# Editing a nanobody against a Fic family protein

The starting design is a 118-residue nanobody that sits against a Fic family protein from Pseudomonadota, using its framework and two binding loops, CDR2 and CDR3. All structures and binding changes here come from computational modelling of the interface, not from measurement.

Target sequence: MADILHKQPGLVDYCQTPRTRAELQAFCGLHDREHFRKSLLKPLLDAGWLQRTLPDKPNSPNQRYFLKKEYNP

Starting design: EVQLVESGGGLVQPGGSLRLSCAASGYTFSTYVNGWYRQAPGKGREFVAAILTSGSTVYADSVKGRFTISRDNSKNTVYLQMNSLRAEDTAVYYCAADESYYDGPTYWGQGTQVTVSS

Here is the predicted structure of the unmutated complex.
């Protein structure tokens, strides 16, 4: 988890506002949606770093994510 | 046993205000992320506000500037001050607690109804 956040400087500050999947992907500079989801989004969600704003509808196109853990590099 | 009990809901006119409270017990209050979610009829629960263990706050865009989440650790209580209420804020409001180890809140309250209608 810390390796992902280390490779993406500024992501912690960016996610203090709920962001869509597309906004996060663009911020990280990853062009392949599936690669982004598997290598960054899913690991951060599984480790509890990110929180979904629509927890009952995980695949909603209106889903946003915000950072819920404190990261101290 | 973790328990979350919401209060402060009611009927209010558009433009009005309400303050929700969430009394928490059965856990070390300061080690959890606390939040408010809401559920309108026929919809899933949606995020409203969270207060992190650091005290930092996060808001859904739809409520930013109108709602304020706060926490009193000495009373094990989380508050949601709701101002400038609108009809679309009508929902059951749920308090939630999240251990920060998992995707999603770990504990939910039973909910308190907020109705904004003239």
């Amino acid at each position: 988890m810390a390796d992902i956040l280390h490779k993406q400087p500024g992501l912690v500050d960016y996610c203090q506002t709920p962001r869509t999947r597309a906004e996060l992907q663009a911020f990280c500079g990853l062009h392949d949606r599936e690669h982004f989801r598997k290598s960054l989004l899913k690991p951060l969600l599984d480790a509890g770093w990110l929180q979904r704003t629509l927890p009952d509808k995980p695949n909603s196109p209106n889903q946003r994510y915000f950072l819920k853990k404190e990261y101290n590099p | 046993e973790v328990q979350l009990v919401e209060s402060g809901g009611g009927l209010v006119q558009p433009g009005g205000s309400l303050r929700l409270s969430c009394a928490a017990s059965g856990y070390t209050f300061s080690t959890y992320v606390n939040g408010w979610y809401r559920q309108a009829p026929g919809k899933g629960r949606e995020f409203v506000a969270a207060i992190l263990t650091s005290g930092s706050t996060v808001y859904a865009d739809s409520v930013k500037g109108r709602f304020t989440i706060s926490r009193d650790n000495s009373k094990n209580t989380v508050y949601l001050q709701m101002n400038s209420l609108r009809a679309e804020d009508t929902a059951v409001y749920y308090c939630a607690a999240d251990e920060s180890y998992y995707d999603g809140p770990t504990y939910w309250g039973q909910g308190t109804q907020v109705t904004v209608s003239s």

Numbering is sequential along each chain, not by an antibody scheme. In the framework, Arg45 forms a salt bridge with target Asp56, Tyr37 rests on target Pro55, and Phe47 pairs its backbone with that of target Thr53. CDR2 covers target Phe66 and reaches Glu70, while CDR3 offers aspartates to target Lys68 and Arg52.

## V58I

Binder Val58, in CDR2, rests against target Pro18 and Phe66. With isoleucine here, the predicted grip is about as tight as before. Ile58 keeps both contacts, so its extra carbon seems tolerated without adding anything. Valine stays.

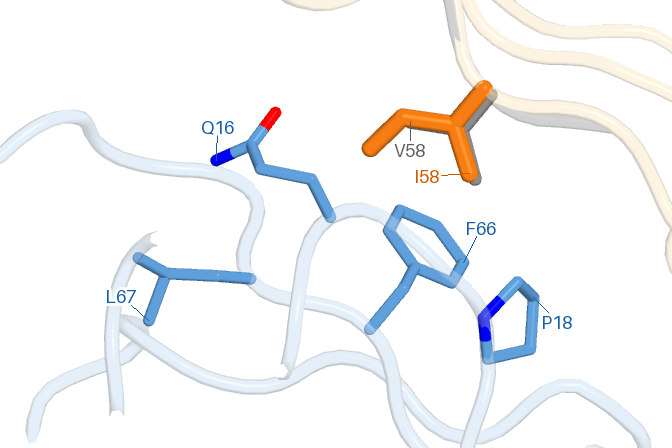
V58I, with the old side chain gray, the new one orange, and target residues including Pro18 and Phe66 blue. Dashes in these pictures mark polar contacts in a single prediction; some don't hold up in repeat predictions, and the text doesn't count them.

## D103M

Binder Asp103, in CDR3, touches target Leu45 and forms a salt bridge with target Arg52. With methionine in its place, the binder is predicted to bind worse. No reliable pose emerges, but losing the charge pair is a likely cause.

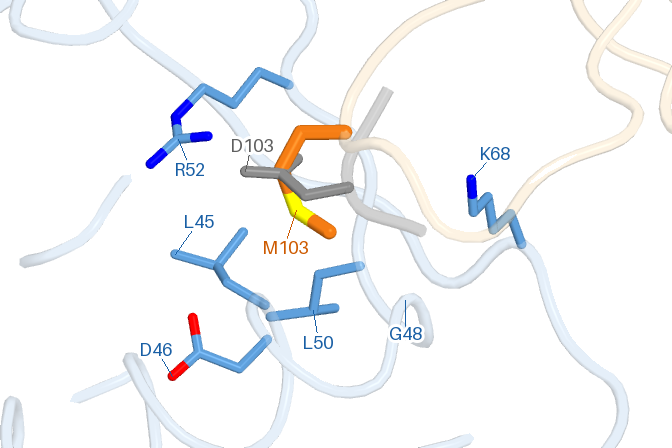
D103M beside target Leu45 and Arg52.

## V58G

Glycine removes the binder side chain that meets target Pro18 and Phe66. The modelled interaction suffers greatly. The variant's placement is uncertain; presumably glycine leaves this nonpolar patch uncovered and loosens the backbone.

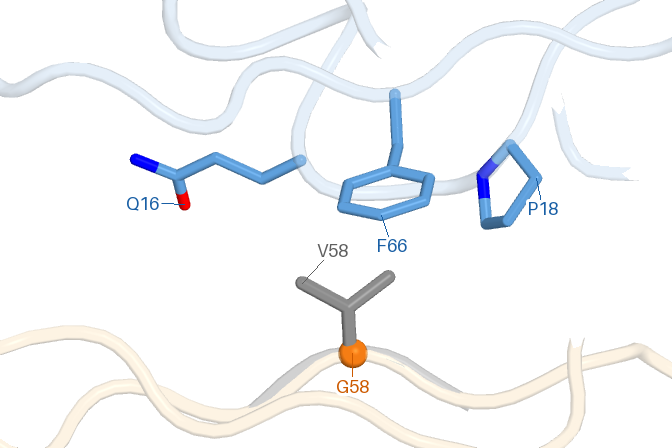
V58G overlaid on the earlier pose, near target Pro18 and Phe66.

## P105L

Binder Pro105, in CDR3, only grazes target Gln51. Consider leucine here, which is predicted to worsen binding sharply and yields no dependable pose. So slight a contact hardly explains the loss, suggesting that proline's ring helps shape the loop.

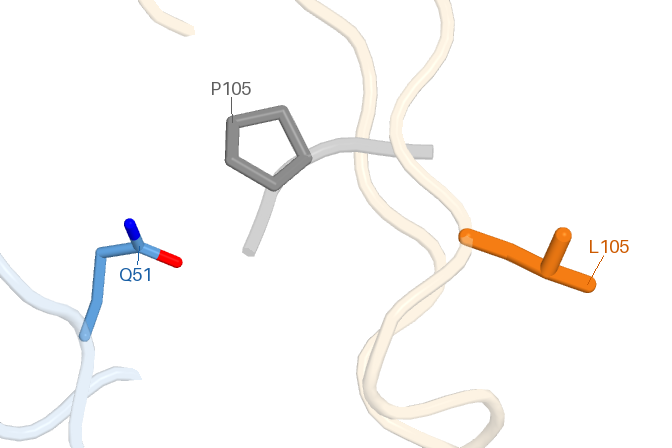
P105L overlaid on the earlier pose, near target Gln51.

## Y102L

Binder Tyr102, in CDR3, makes a backbone hydrogen bond with target Lys68. Under Y102L, computed affinity goes down. The new contacts are unresolved, though a wholly nonpolar side chain may suit this position poorly.

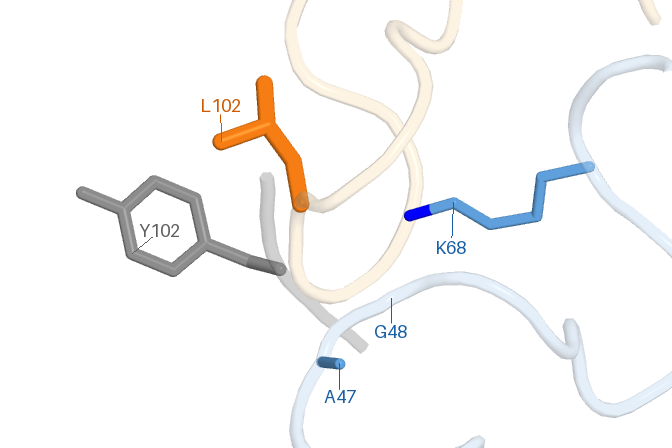
Y102L beside target Ala47, Gly48 and Lys68.

## D98E

Binder Asp98, in CDR3, lies against target Lys68 in a salt bridge. Changing it to glutamate greatly decreases predicted affinity and leaves the pose in doubt. Glutamate keeps the charge but adds a carbon, so reach probably matters as well as charge.

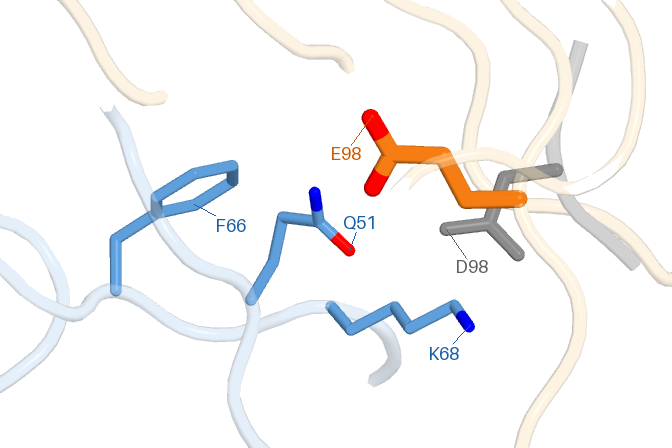
D98E beside target Gln51, Phe66 and Lys68.

## Y101E

Binder Tyr101, in CDR3, brushes target Asp46, Ala47 and Lys69. The glutamate variant's predicted grip is far looser. Without a trustworthy pose, repulsion from target Asp46 or within the already acidic CDR3 is only a possible explanation.

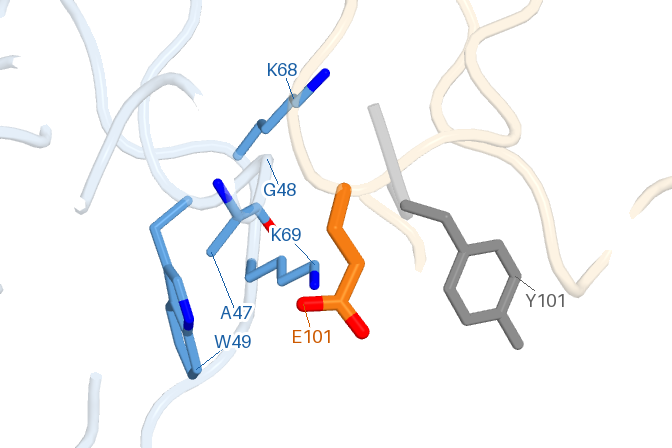
Y101E overlaid on the earlier pose, near target Ala47 and Lys69.

## V58L

Leucine replaces binder Val58 against target Pro18 and Phe66. With this edit, the binder is expected to bind much worse, and it cannot be placed reliably. Leucine matches isoleucine in size but branches one carbon farther out, which points to shape as the problem.

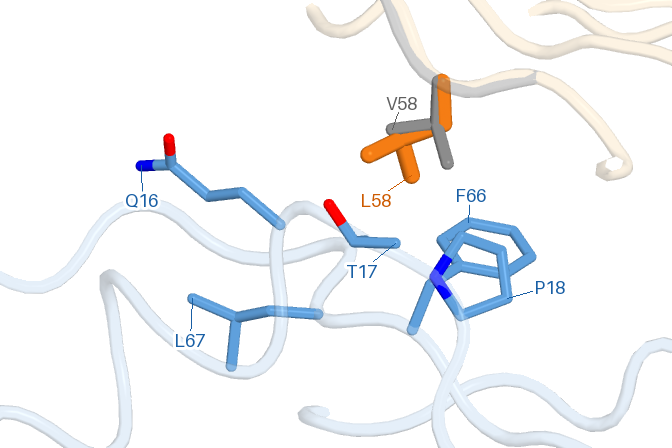
V58L overlaid on the earlier pose, near target Pro18 and Phe66.

## S100G

Binder Ser100, in CDR3, touches target Lys69 and shares a backbone hydrogen bond with it. With glycine, the computed interaction suffers badly. The pose is unclear; glycine can still form backbone bonds, so added loop flexibility may be responsible.

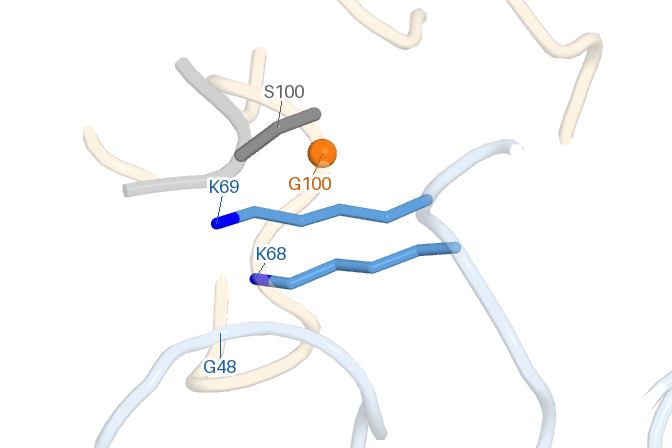
S100G overlaid on the earlier pose, near target Lys68 and Lys69.

## Y102D

Binder Tyr102 again comes into play, with its backbone hydrogen bond to target Lys68. Consider aspartate here, which worsens predicted binding. Its contacts are uncertain, but another negative charge beside binder Asp103 may be unwelcome.

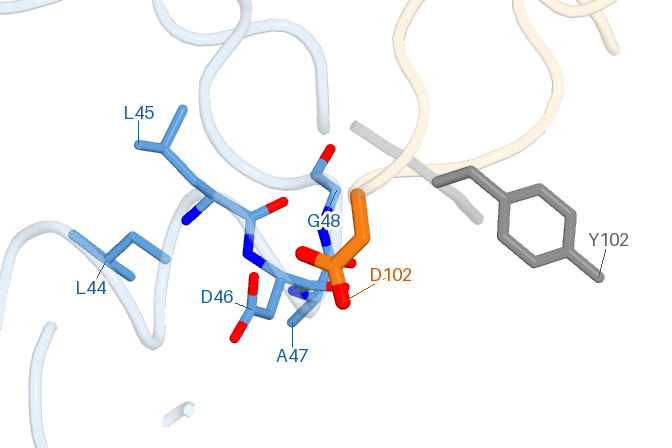
Y102D overlaid on the earlier pose, near target Leu45 and Asp46.

## L52F

Binder Leu52, in CDR2, leans on target Lys68. Under L52F, modelled affinity falls steeply. No convincing pose results, perhaps because the rigid aromatic ring is too bulky to fit beside the lysine.

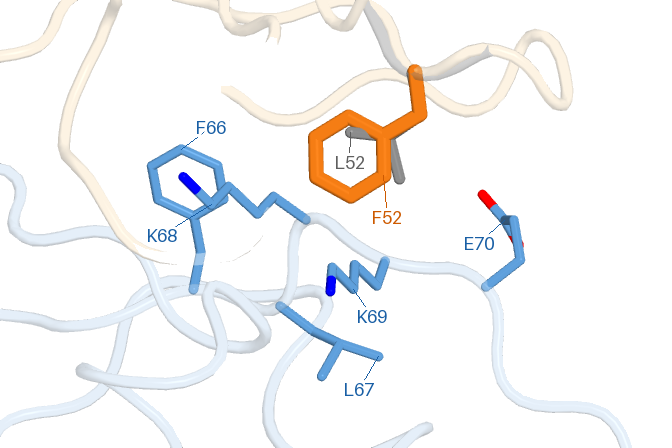
L52F overlaid on the earlier pose, near target Lys68 and Glu70.

## D98Y

Tyrosine replaces binder Asp98, the salt-bridge partner of target Lys68. The change greatly decreases computed affinity. Its geometry is unresolved, but lost charge and added bulk probably both hurt. The starting design remains the best design so far.

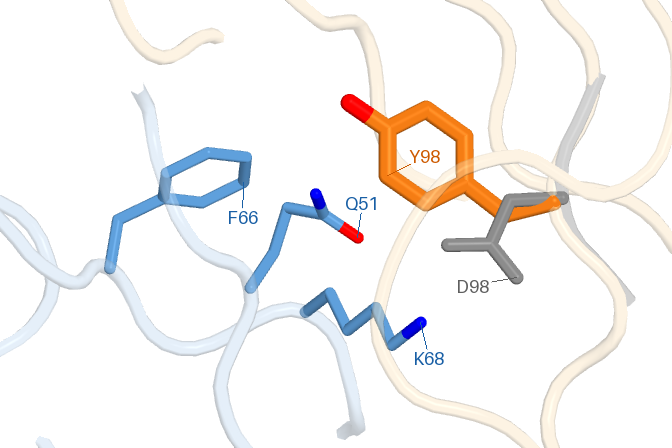
D98Y overlaid on the earlier pose, near target Phe66 and Lys68.

## Y102Q

Glutamine replaces binder Tyr102, which has the backbone hydrogen bond to target Lys68. This variant's predicted grip is tighter, and it becomes the best design so far. Gln102 keeps the bond, and neighbouring binder Tyr101 now settles against target Lys69. A neutral polar side chain may let the loop sit better than tyrosine, leucine or aspartate does.

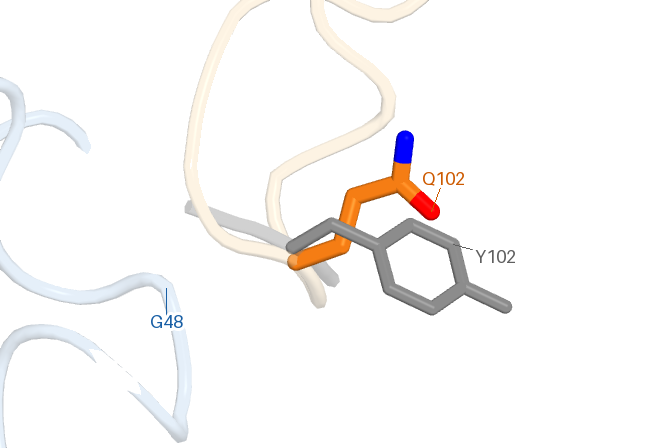
Y102Q beside target Gly48.

## P105R

With Y102Q carried forward, binder Pro105 rests against target Gln51. With arginine in its place, the binder is predicted to bind far worse and has no clear pose. Both a nonpolar and a charged replacement fare badly, supporting a structural role for proline.

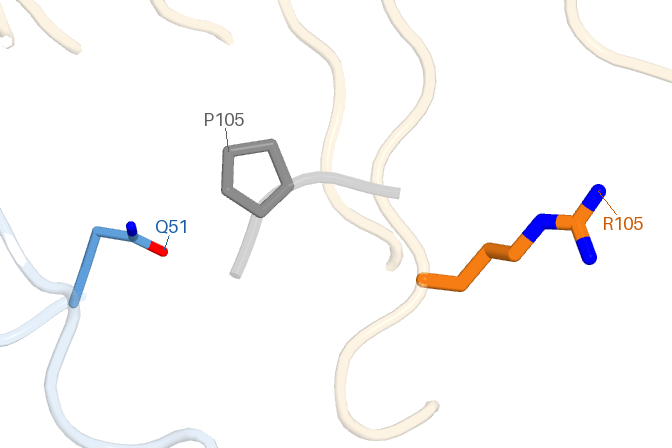
P105R overlaid on the earlier pose, near target Gln51.

## D98Y alongside Y102Q

Binder Asp98 still pairs with target Lys68 when tyrosine is tried in the Y102Q design. The modelled interaction again suffers heavily, with no reliable pose. The nearby glutamine apparently does not relieve the need for a short acidic side chain.

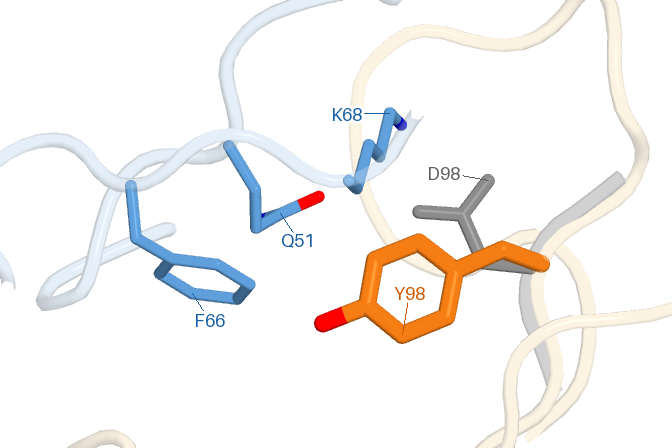
D98Y overlaid on the earlier pose, near target Gln51, Phe66 and Lys68.

## S54R

Binder Ser54, in CDR2, hydrogen-bonds to target Glu70. Consider arginine here, which improves predicted binding and joins Y102Q in the best design so far.

Arg54 makes a backbone hydrogen bond with target Glu70 and lies against both it and target Asn72. Binder Thr53 and Gly55 also gain hydrogen bonds to that glutamate. No salt bridge appears, so the benefit probably comes from the whole turn closing around it.

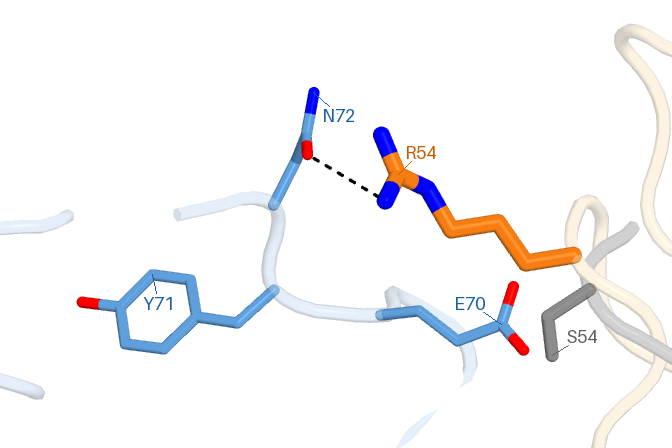
S54R beside target Glu70, Tyr71 and Asn72.

## V58Q

Glutamine brings a polar amide to where binder Val58 meets target Pro18 and Phe66. Under V58Q, predicted affinity drops sharply. The pose is uncertain, but a long polar side chain likely matches this patch poorly in both shape and chemistry.

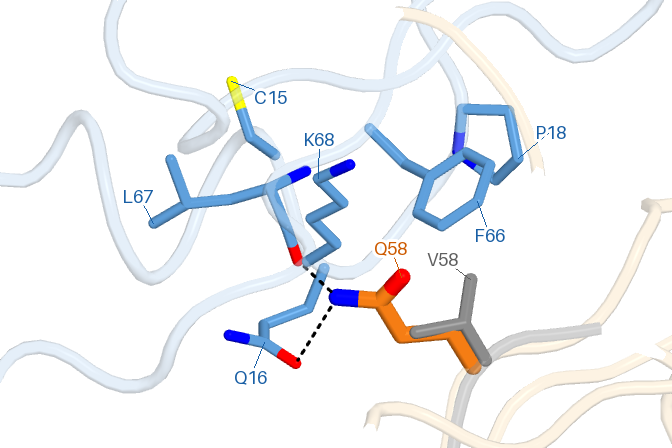
V58Q beside target Pro18 and Phe66.

## Y101R

Binder Tyr101 now only skims target Asp46, Ala47, Gly48 and Lys69. Changing it to arginine increases computed affinity, and the edit is kept.

Arg101 lightly touches target Asp46, Ala47 and Gly48. Elsewhere, binder Ser56 gains contact with target Glu70, while binder Gln102 loses its backbone bond to target Lys68. These contacts do not clearly explain the gain. Since glutamate had the opposite effect, positive charge near target Asp46 and the binder's acidic CDR3 may help, even without a salt bridge.

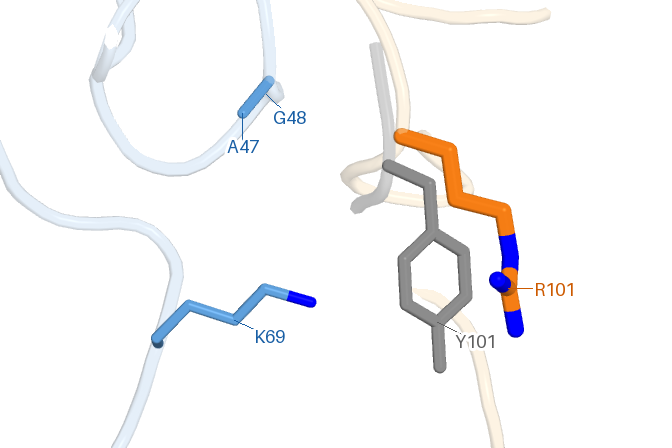
Y101R beside target Ala47, Gly48 and Lys69.

## The final design and what the target wants

The best design overall carries S54R, Y101R and Y102Q. It is predicted to bind far better than the start, with a confidently modelled interface.

Final design: EVQLVESGGGLVQPGGSLRLSCAASGYTFSTYVNGWYRQAPGKGREFVAAILTRGSTVYADSVKGRFTISRDNSKNTVYLQMNSLRAEDTAVYYCAADESRQDGPTYWGQGTQVTVSS

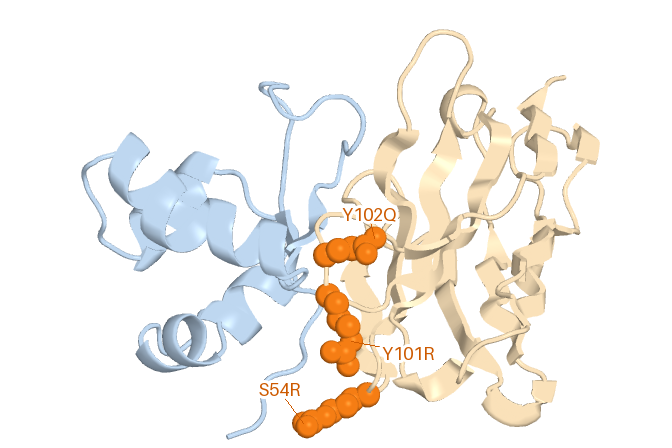
The final complex, with the target pale blue, the binder pale orange and the changed side chains as orange spheres.

The predictions favor short acidic side chains at binder positions 98 and 103, facing target Lys68 and Arg52. Against target Pro18 and Phe66, they favor a nonpolar, beta-branched residue at 58, either valine or isoleucine. Binder Phe47 and Ala50 also cover target Phe66, and binder Tyr37 and Arg45 meet target Pro55 and Asp56, though no edit tests these four.

Around target Glu70, the predictions favor hydrogen bonds from binder residues 53 to 56, with arginine at 54 and leucine retained at 52. In CDR3, they prefer serine at 100, a positive charge at 101, neutral polar glutamine at 102 and proline at 105, although these make little direct contact in the final model. They argue against glycine at 58 or 100, leucine or glutamine at 58, extra bulk at 52 or 98, and negative charge at 101 or 102.